A minibinder against a bacterial cytidine deaminase

The surface this binder covered was a helix near the N-terminus of a cytidine deaminase from a candidate-phyla bacterium, together with a neighboring loop and strand. The binder, 92 residues long, faced it with a four-stranded sheet. All the structures and binding effects here were computed, and none was measured.

The target sequence: MVTDLELKYLIEKAKLARENAFVPRSSHKVGACILTEDGEYFEGCNVESIISGLGTCAERAAIDHAVIHGKYNFKALVSFDAKINFPCGACLQYLLEFYQVSEKEITIISADMEGNIKTNSLFELQPHGYLTENNLDSLKSYKDKM

The starting binder: DYYMVSRVLDSVIDFFDDFLRRRGFRDWEIYAEVVAEERPRGNIYLFEVDVVVIDNDDGEIIAEAVAYMKVVVDDDGNLTIPGVVDIYRLRQ

Computed backbone of the complex, before any changes:
Amino acid sequence: MVTDLELKYLIEKAKLARENAFVPRSSHKVGACILTEDGEYFEGCNVESIISGLGTCAERAAIDHAVIHGKYNFKALVSFDAKINFPCGACLQYLLEFYQVSEKEITIISADMEGNIKTNSLFELQPHGYLTENNLDSLKSYKDKM
Amino acid sequence: DYYMVSRVLDSVIDFFDDFLRRRGFRDWEIYAEVVAEERPRGNIYLFEVDVVVIDNDDGEIIAEAVAYMKVVVDDDGNLTIPGVVDIYRLRQ
């Protein structure tokens, strides 16, 4: 379970990261922060490209940030936006793969500029997501790495 | 732990001293108080610190903030104290 101070720390990290979003196309800034099972925080913000398919969402950036530091077991992810919004389906599907690594549920938190907070389990937001049977042993081998 | 709280408060004070100096303030007083504490893991502590900054020239509030501080204790007992600060009121 995410504690009260873990939640507040996550939200503030996501909020700060949001200010660096690269959004020349939409002006729609999103920040994110992921908390690892061992207590580390990795933030991200959305990065747009004029070329469709090259951009990344804030949530994906936060996850990849954690991965480059060798973290594969996640406890919670916060998305921070101007108003409550949820991670896109691609980001939720990406998190499902990491759920297959850790076998632990990931808490998905949405927060906004007005102080509203909504908490969901990953499965509440993506109840019919793809769970692979292929390479499952390889995925699970990352559980012990961090 | 008095030592850990002292280190946390020093870190918050250092942040605001630097922040205010860079913004051209001359003389200020920082009031910082721990209002919540958690130990989510054996080697990790979290603190919530309320902050008020007063301008010594006119006695008025310069800033009000909350600092969220993380303390990581390494195997040798050394402290690393990262944090994030929410300044929710700031005088021009």

Each variant was made from the best design so far, the template, and compared with it. Substitutions always refer to the binder.

We begin with P82S, in the fourth strand, where proline only grazed the target's Y9. Predicted affinity improved, and this variant became the template. Serine also just grazed Y9, and the binder's K70 lost a hydrogen bond to the backbone of target G39, so the contacts did not explain the gain. Restoring a backbone NH may have suited the strand.

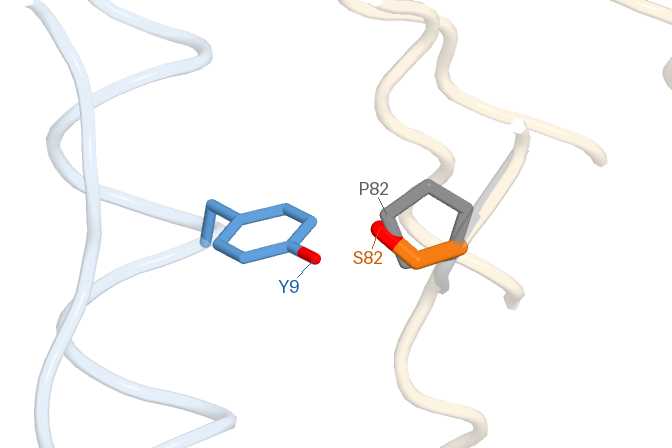
P82S beside target Y9, with the old side chain gray, the new one orange and target residues blue. Only one of the repeated predictions is pictured each time, with dashes for its possible hydrogen bonds; the description keeps to bonds found in a majority of the models.

T80D changed a threonine in the same strand that had no lasting contact with the target. In the model, the binder bound no better or worse, and the template stayed. Aspartate made no steady contact either.

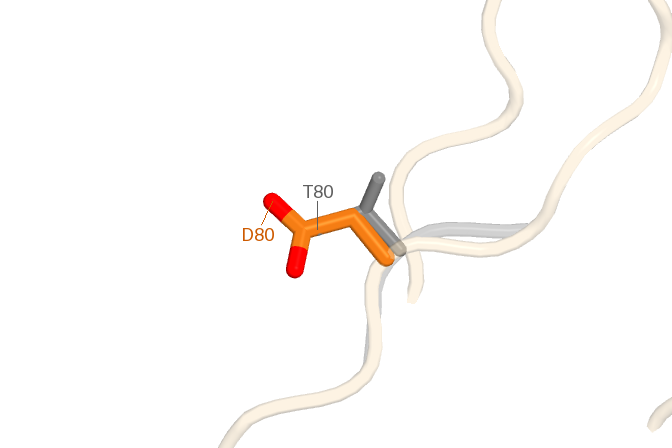
T80D, with no target residue near enough to draw.

K70I replaced a third-strand lysine that lay against the target's Y9 and Y41 and formed a salt bridge with its E40. Compared with the template, it was predicted to reduce affinity sharply. No reliable binding arrangement emerged. A short, branched, uncharged side chain presumably could neither reach along the rings nor pair with the acid.

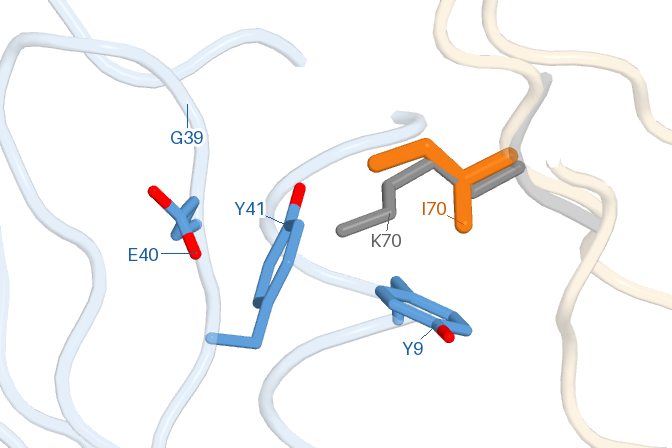
K70I with target Y9, G39, E40 and Y41.

Y68N, also in the third strand, exchanged a tyrosine resting on K8, Y9 and E12 of the target helix. Predicted binding weakened greatly. The model could not place the binder with confidence, probably because asparagine was too small to cover that surface.

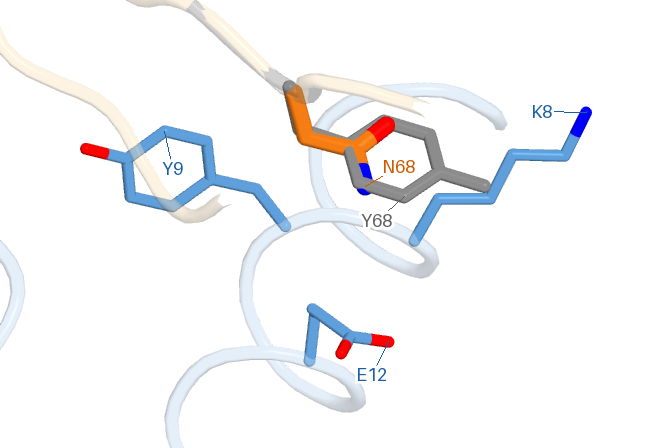
Y68N overlaid on the template's pose, with target K8, Y9 and E12.

Y68E put an acid in place of the same helix-covering tyrosine. The modelled binder was much worse at binding and again lacked a dependable pose. Glutamate might have been repelled by target E12, but the neutral asparagine fared badly too, which pointed to the missing ring as the shared cause.

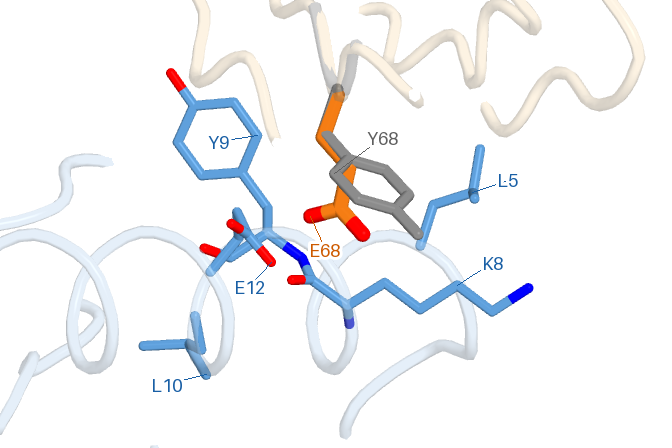
Y68E overlaid on the template's pose, with target L5, K8, Y9, L10 and E12.

Y2R altered a tyrosine in the binder's helix that made no steady target contact. It was predicted to preserve affinity, and the template was unchanged. Arginine likewise found no partner.

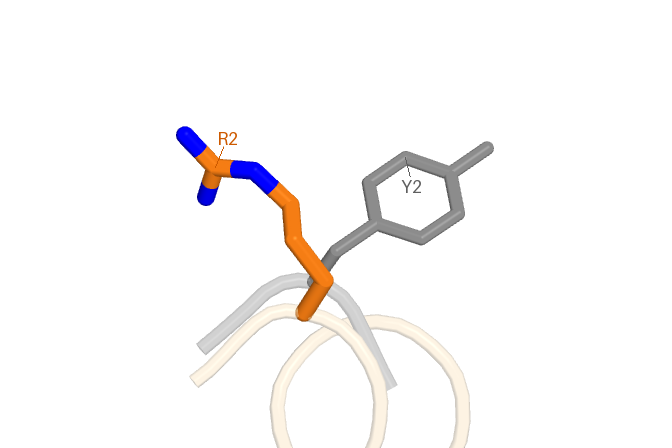
Y2R, with no target residue within drawing range.

E38W/G83I changed two strands at once. The binder's E38, in the first strand, hydrogen-bonded to target T3 and the backbone of D4 and L5, and leaned on L5, despite D4's nearby negative charge. Binder G83 only brushed Y9. Computed affinity fell steeply, and no trustworthy pose remained. Lost hydrogen bonds or added bulk at either position could have been responsible.

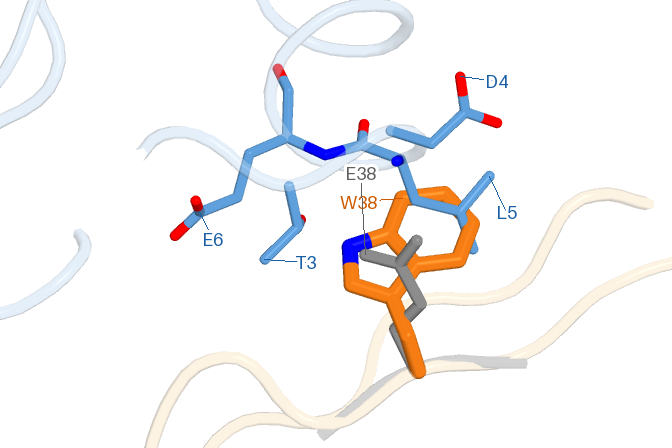
E38W overlaid on the template's pose, with target T3, D4, L5 and E6.

E38H changed that hydrogen-bonding glutamate alone. In the model, it left the binder far worse at binding. Histidine kept the bond to target T3 and nestled against T3 and L5, but the backbone bonds disappeared, as did the contact between binder P40 and target E6. The first turn of a helix exposes NH groups, which a carboxylate probably satisfied better.

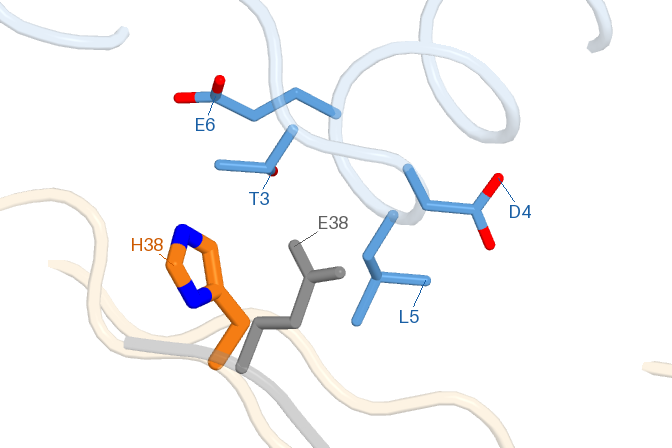
E38H with target T3, D4, L5 and E6.

Y88R replaced a fourth-strand tyrosine that had no regular contact with the target. Affinity was predicted to hold about level, so the template stood. Arginine did not engage the target either.

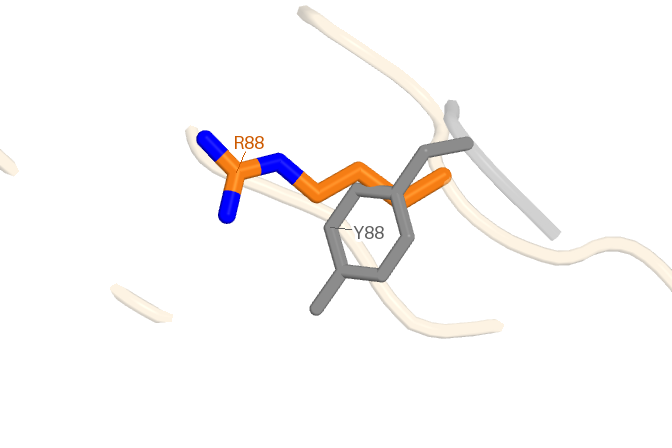
Y88R, with no target residue close enough to show.

E38N put a shorter, neutral amide in place of the glutamate bonded to the start of the target helix. Predicted affinity dropped heavily. Like histidine, asparagine kept the T3 hydrogen bond and the L5 contact but missed the backbone. Those backbone bonds apparently outweighed any repulsion from target D4.

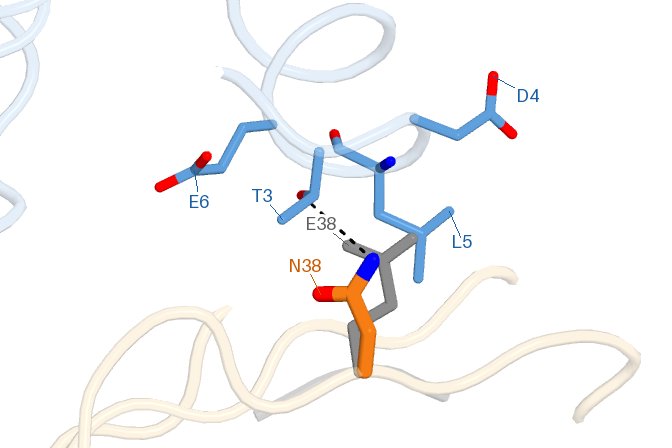
E38N with target T3, D4, L5 and E6.

I44S changed a second-strand isoleucine that sat against the target's G39. The modelled binder bound less well. Serine lost that contact, although binder K70 regained its hydrogen bond to the G39 backbone. Glycine leaves its backbone exposed, and serine was probably too small to cover it.

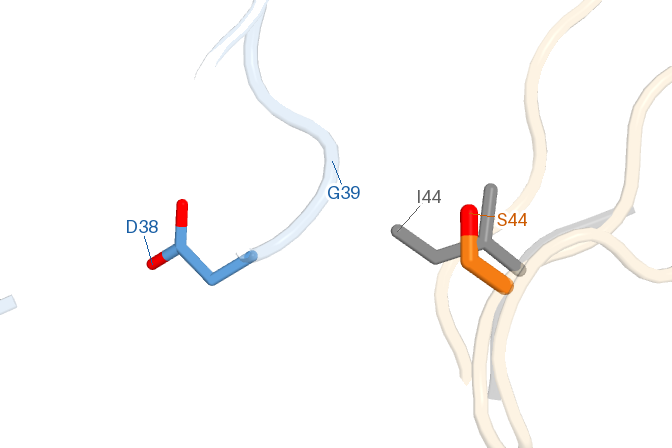
I44S with target D38 and G39.

R41H altered a binder loop arginine that hydrogen-bonded to the backbone of target E37 and rested on D38. It was predicted to maintain affinity, and was not carried forward. Histidine lay against the target's D38 and G39 and bonded to the G39 backbone instead, apparently an even trade.

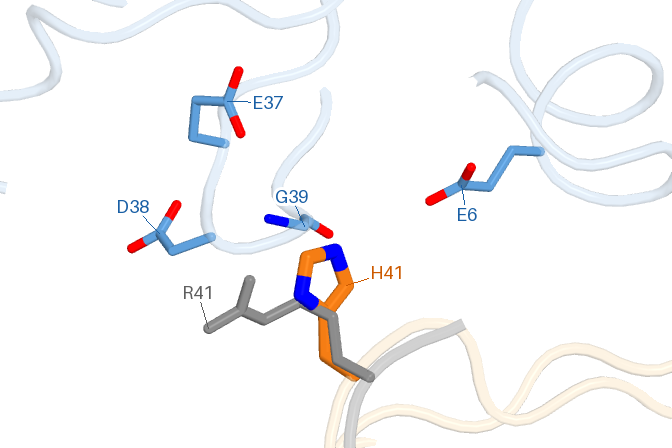
R41H with target E6, E37, D38 and G39.

K70R/D86G changed the lysine that met target Y9, Y41 and E40, along with a fourth-strand aspartate pressed against the similarly charged target E12. Computed affinity stayed about the same, and so did the template. Arginine kept the lysine's contacts and added a hydrogen bond to the G39 backbone, while glycine scarcely reached E12. A long, positive side chain seemed acceptable at position 70, though opposing effects could have cancelled.

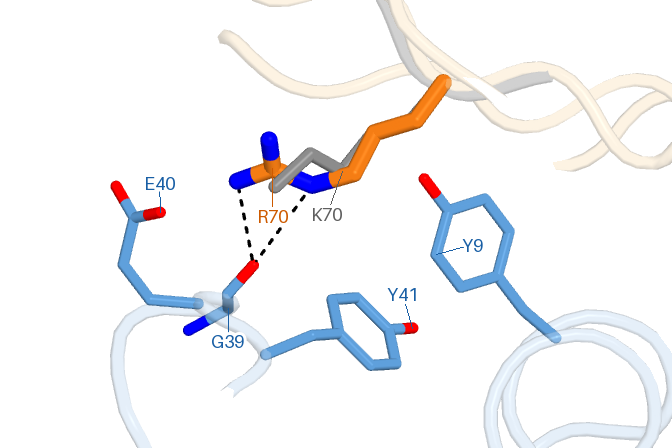
K70R with target Y9, G39, E40 and Y41.

A36V/L46Q changed a first-strand alanine touching target L5 and a second-strand leucine touching L5 and E6. In the model, the binder became far worse at binding, with no credible pose. Valine may have crowded L5, or glutamine may have been too polar for it, and the pair could not distinguish these explanations.

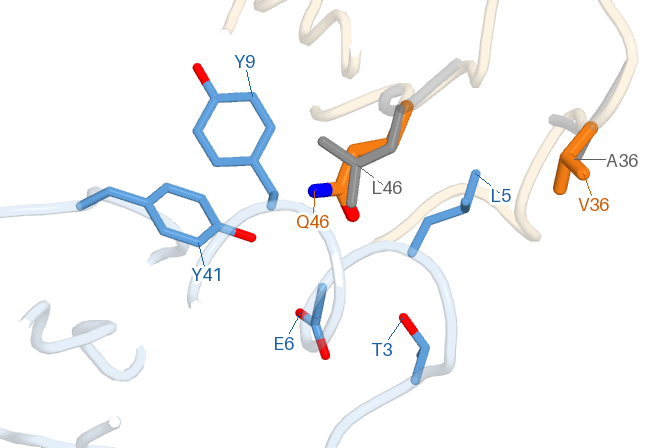
A36V/L46Q overlaid on the template's pose, with target T3, L5, E6, Y9 and Y41.

I81V/D86G shortened a fourth-strand isoleucine without steady target contacts and removed the aspartate beside target E12. It was predicted to enhance affinity, and it became the template. Valine stayed clear of the target, and glycine only skimmed E12. Relief of charge repulsion was plausible, but D86G had brought no net gain alongside K70R, and neither substitution was tested alone.

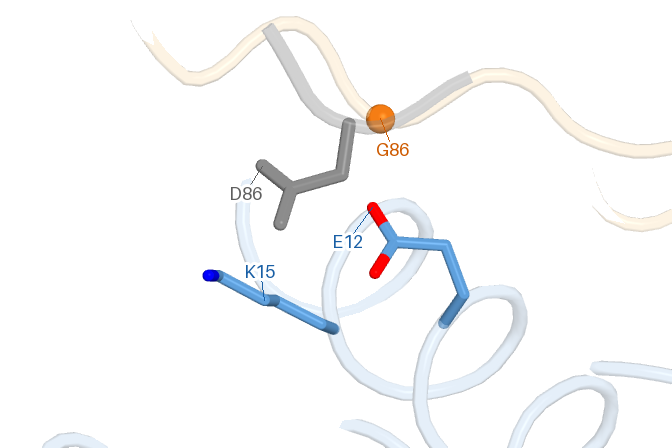
D86G with target E12 and K15.

E37A/M69A trimmed two binder strand residues that lightly touched the target's L5 and Y9, respectively. Predicted affinity weakened. The alanines kept those faint contacts, so the interface offered no explanation. The longer side chains may have supported the binder's own fold.

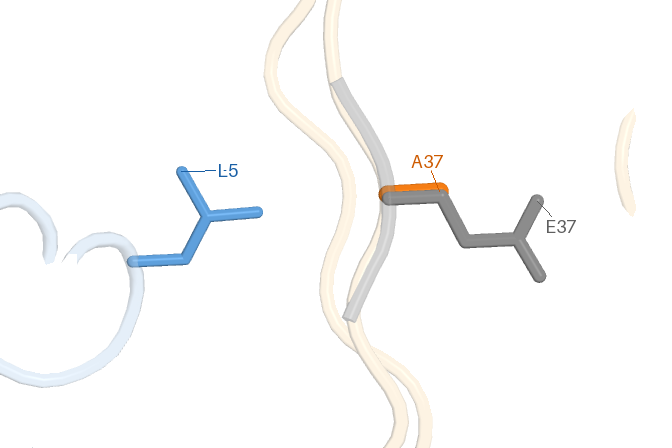
E37A with target L5.

I44S was then made on the new template, where isoleucine still covered target G39. In the model, binding was again poorer. Serine lost the contact, and this time binder E38 also lost its bond to the backbone of target D4. The missing cover over G39 was common to both attempts, making it the likelier cause.

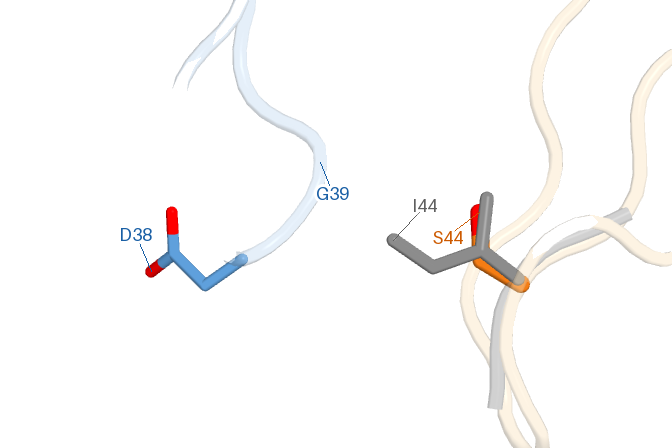
I44S on the newer template, with target D38 and G39.

E48S replaced a second-strand glutamate that formed a salt bridge with the target's K8. Compared with the template, it was predicted to reduce affinity greatly. Serine merely brushed target L5, and the loss of the charge pair was the probable reason.

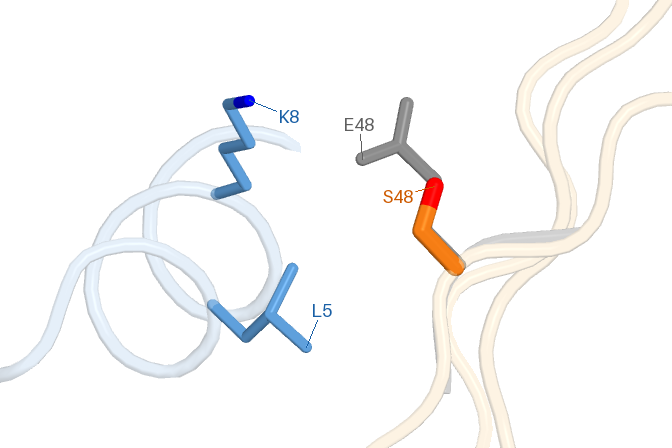
E48S with target L5 and K8.

The best design overall therefore carried I81V/P82S/D86G. It had a confidently modelled interface and was predicted to bind far better than the starting binder.

Its sequence: DYYMVSRVLDSVIDFFDDFLRRRGFRDWEIYAEVVAEERPRGNIYLFEVDVVVIDNDDGEIIAEAVAYMKVVVDDDGNLTVSGVVGIYRLRQ

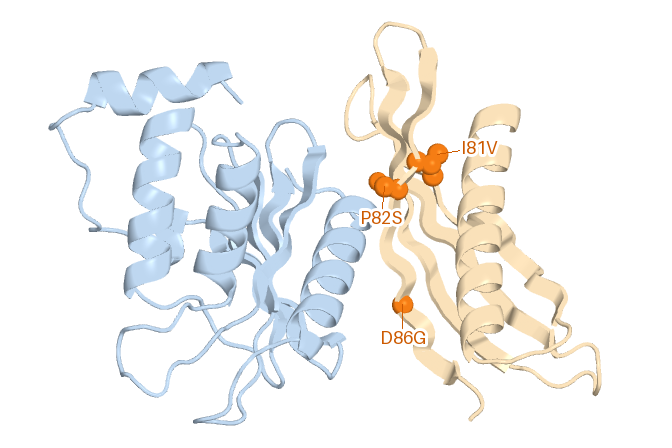
The final complex, with the target pale blue, the binder pale orange and side chains that differ from the start as orange spheres.

So what did this target want? The predictions favored a glutamate at binder position 38 to cap the target helix, another at 48 to pair with target K8, and an aromatic ring at 68 across K8, Y9 and E12. They favored a long, positive side chain at 70 against the target's Y9 and Y41, and a sizeable nonpolar one at 44 over G39. Binder A36 and L46 met target L5 and seemed best left alone, though they were only changed together. V84 also lay on the helix but went untested.

Beside this core, the predictions preferred serine to proline at 82, and valine at 81 combined with glycine at 86, away from any like-charge clash with target E12. Positions 2, 41, 80 and 88 tolerated the substitutions tried. What they disfavored was removing the charges at 38, 48 or 70, putting smaller polar residues at 44 or 68, and trimming 37 and 69 together, however slight those residues' contacts looked.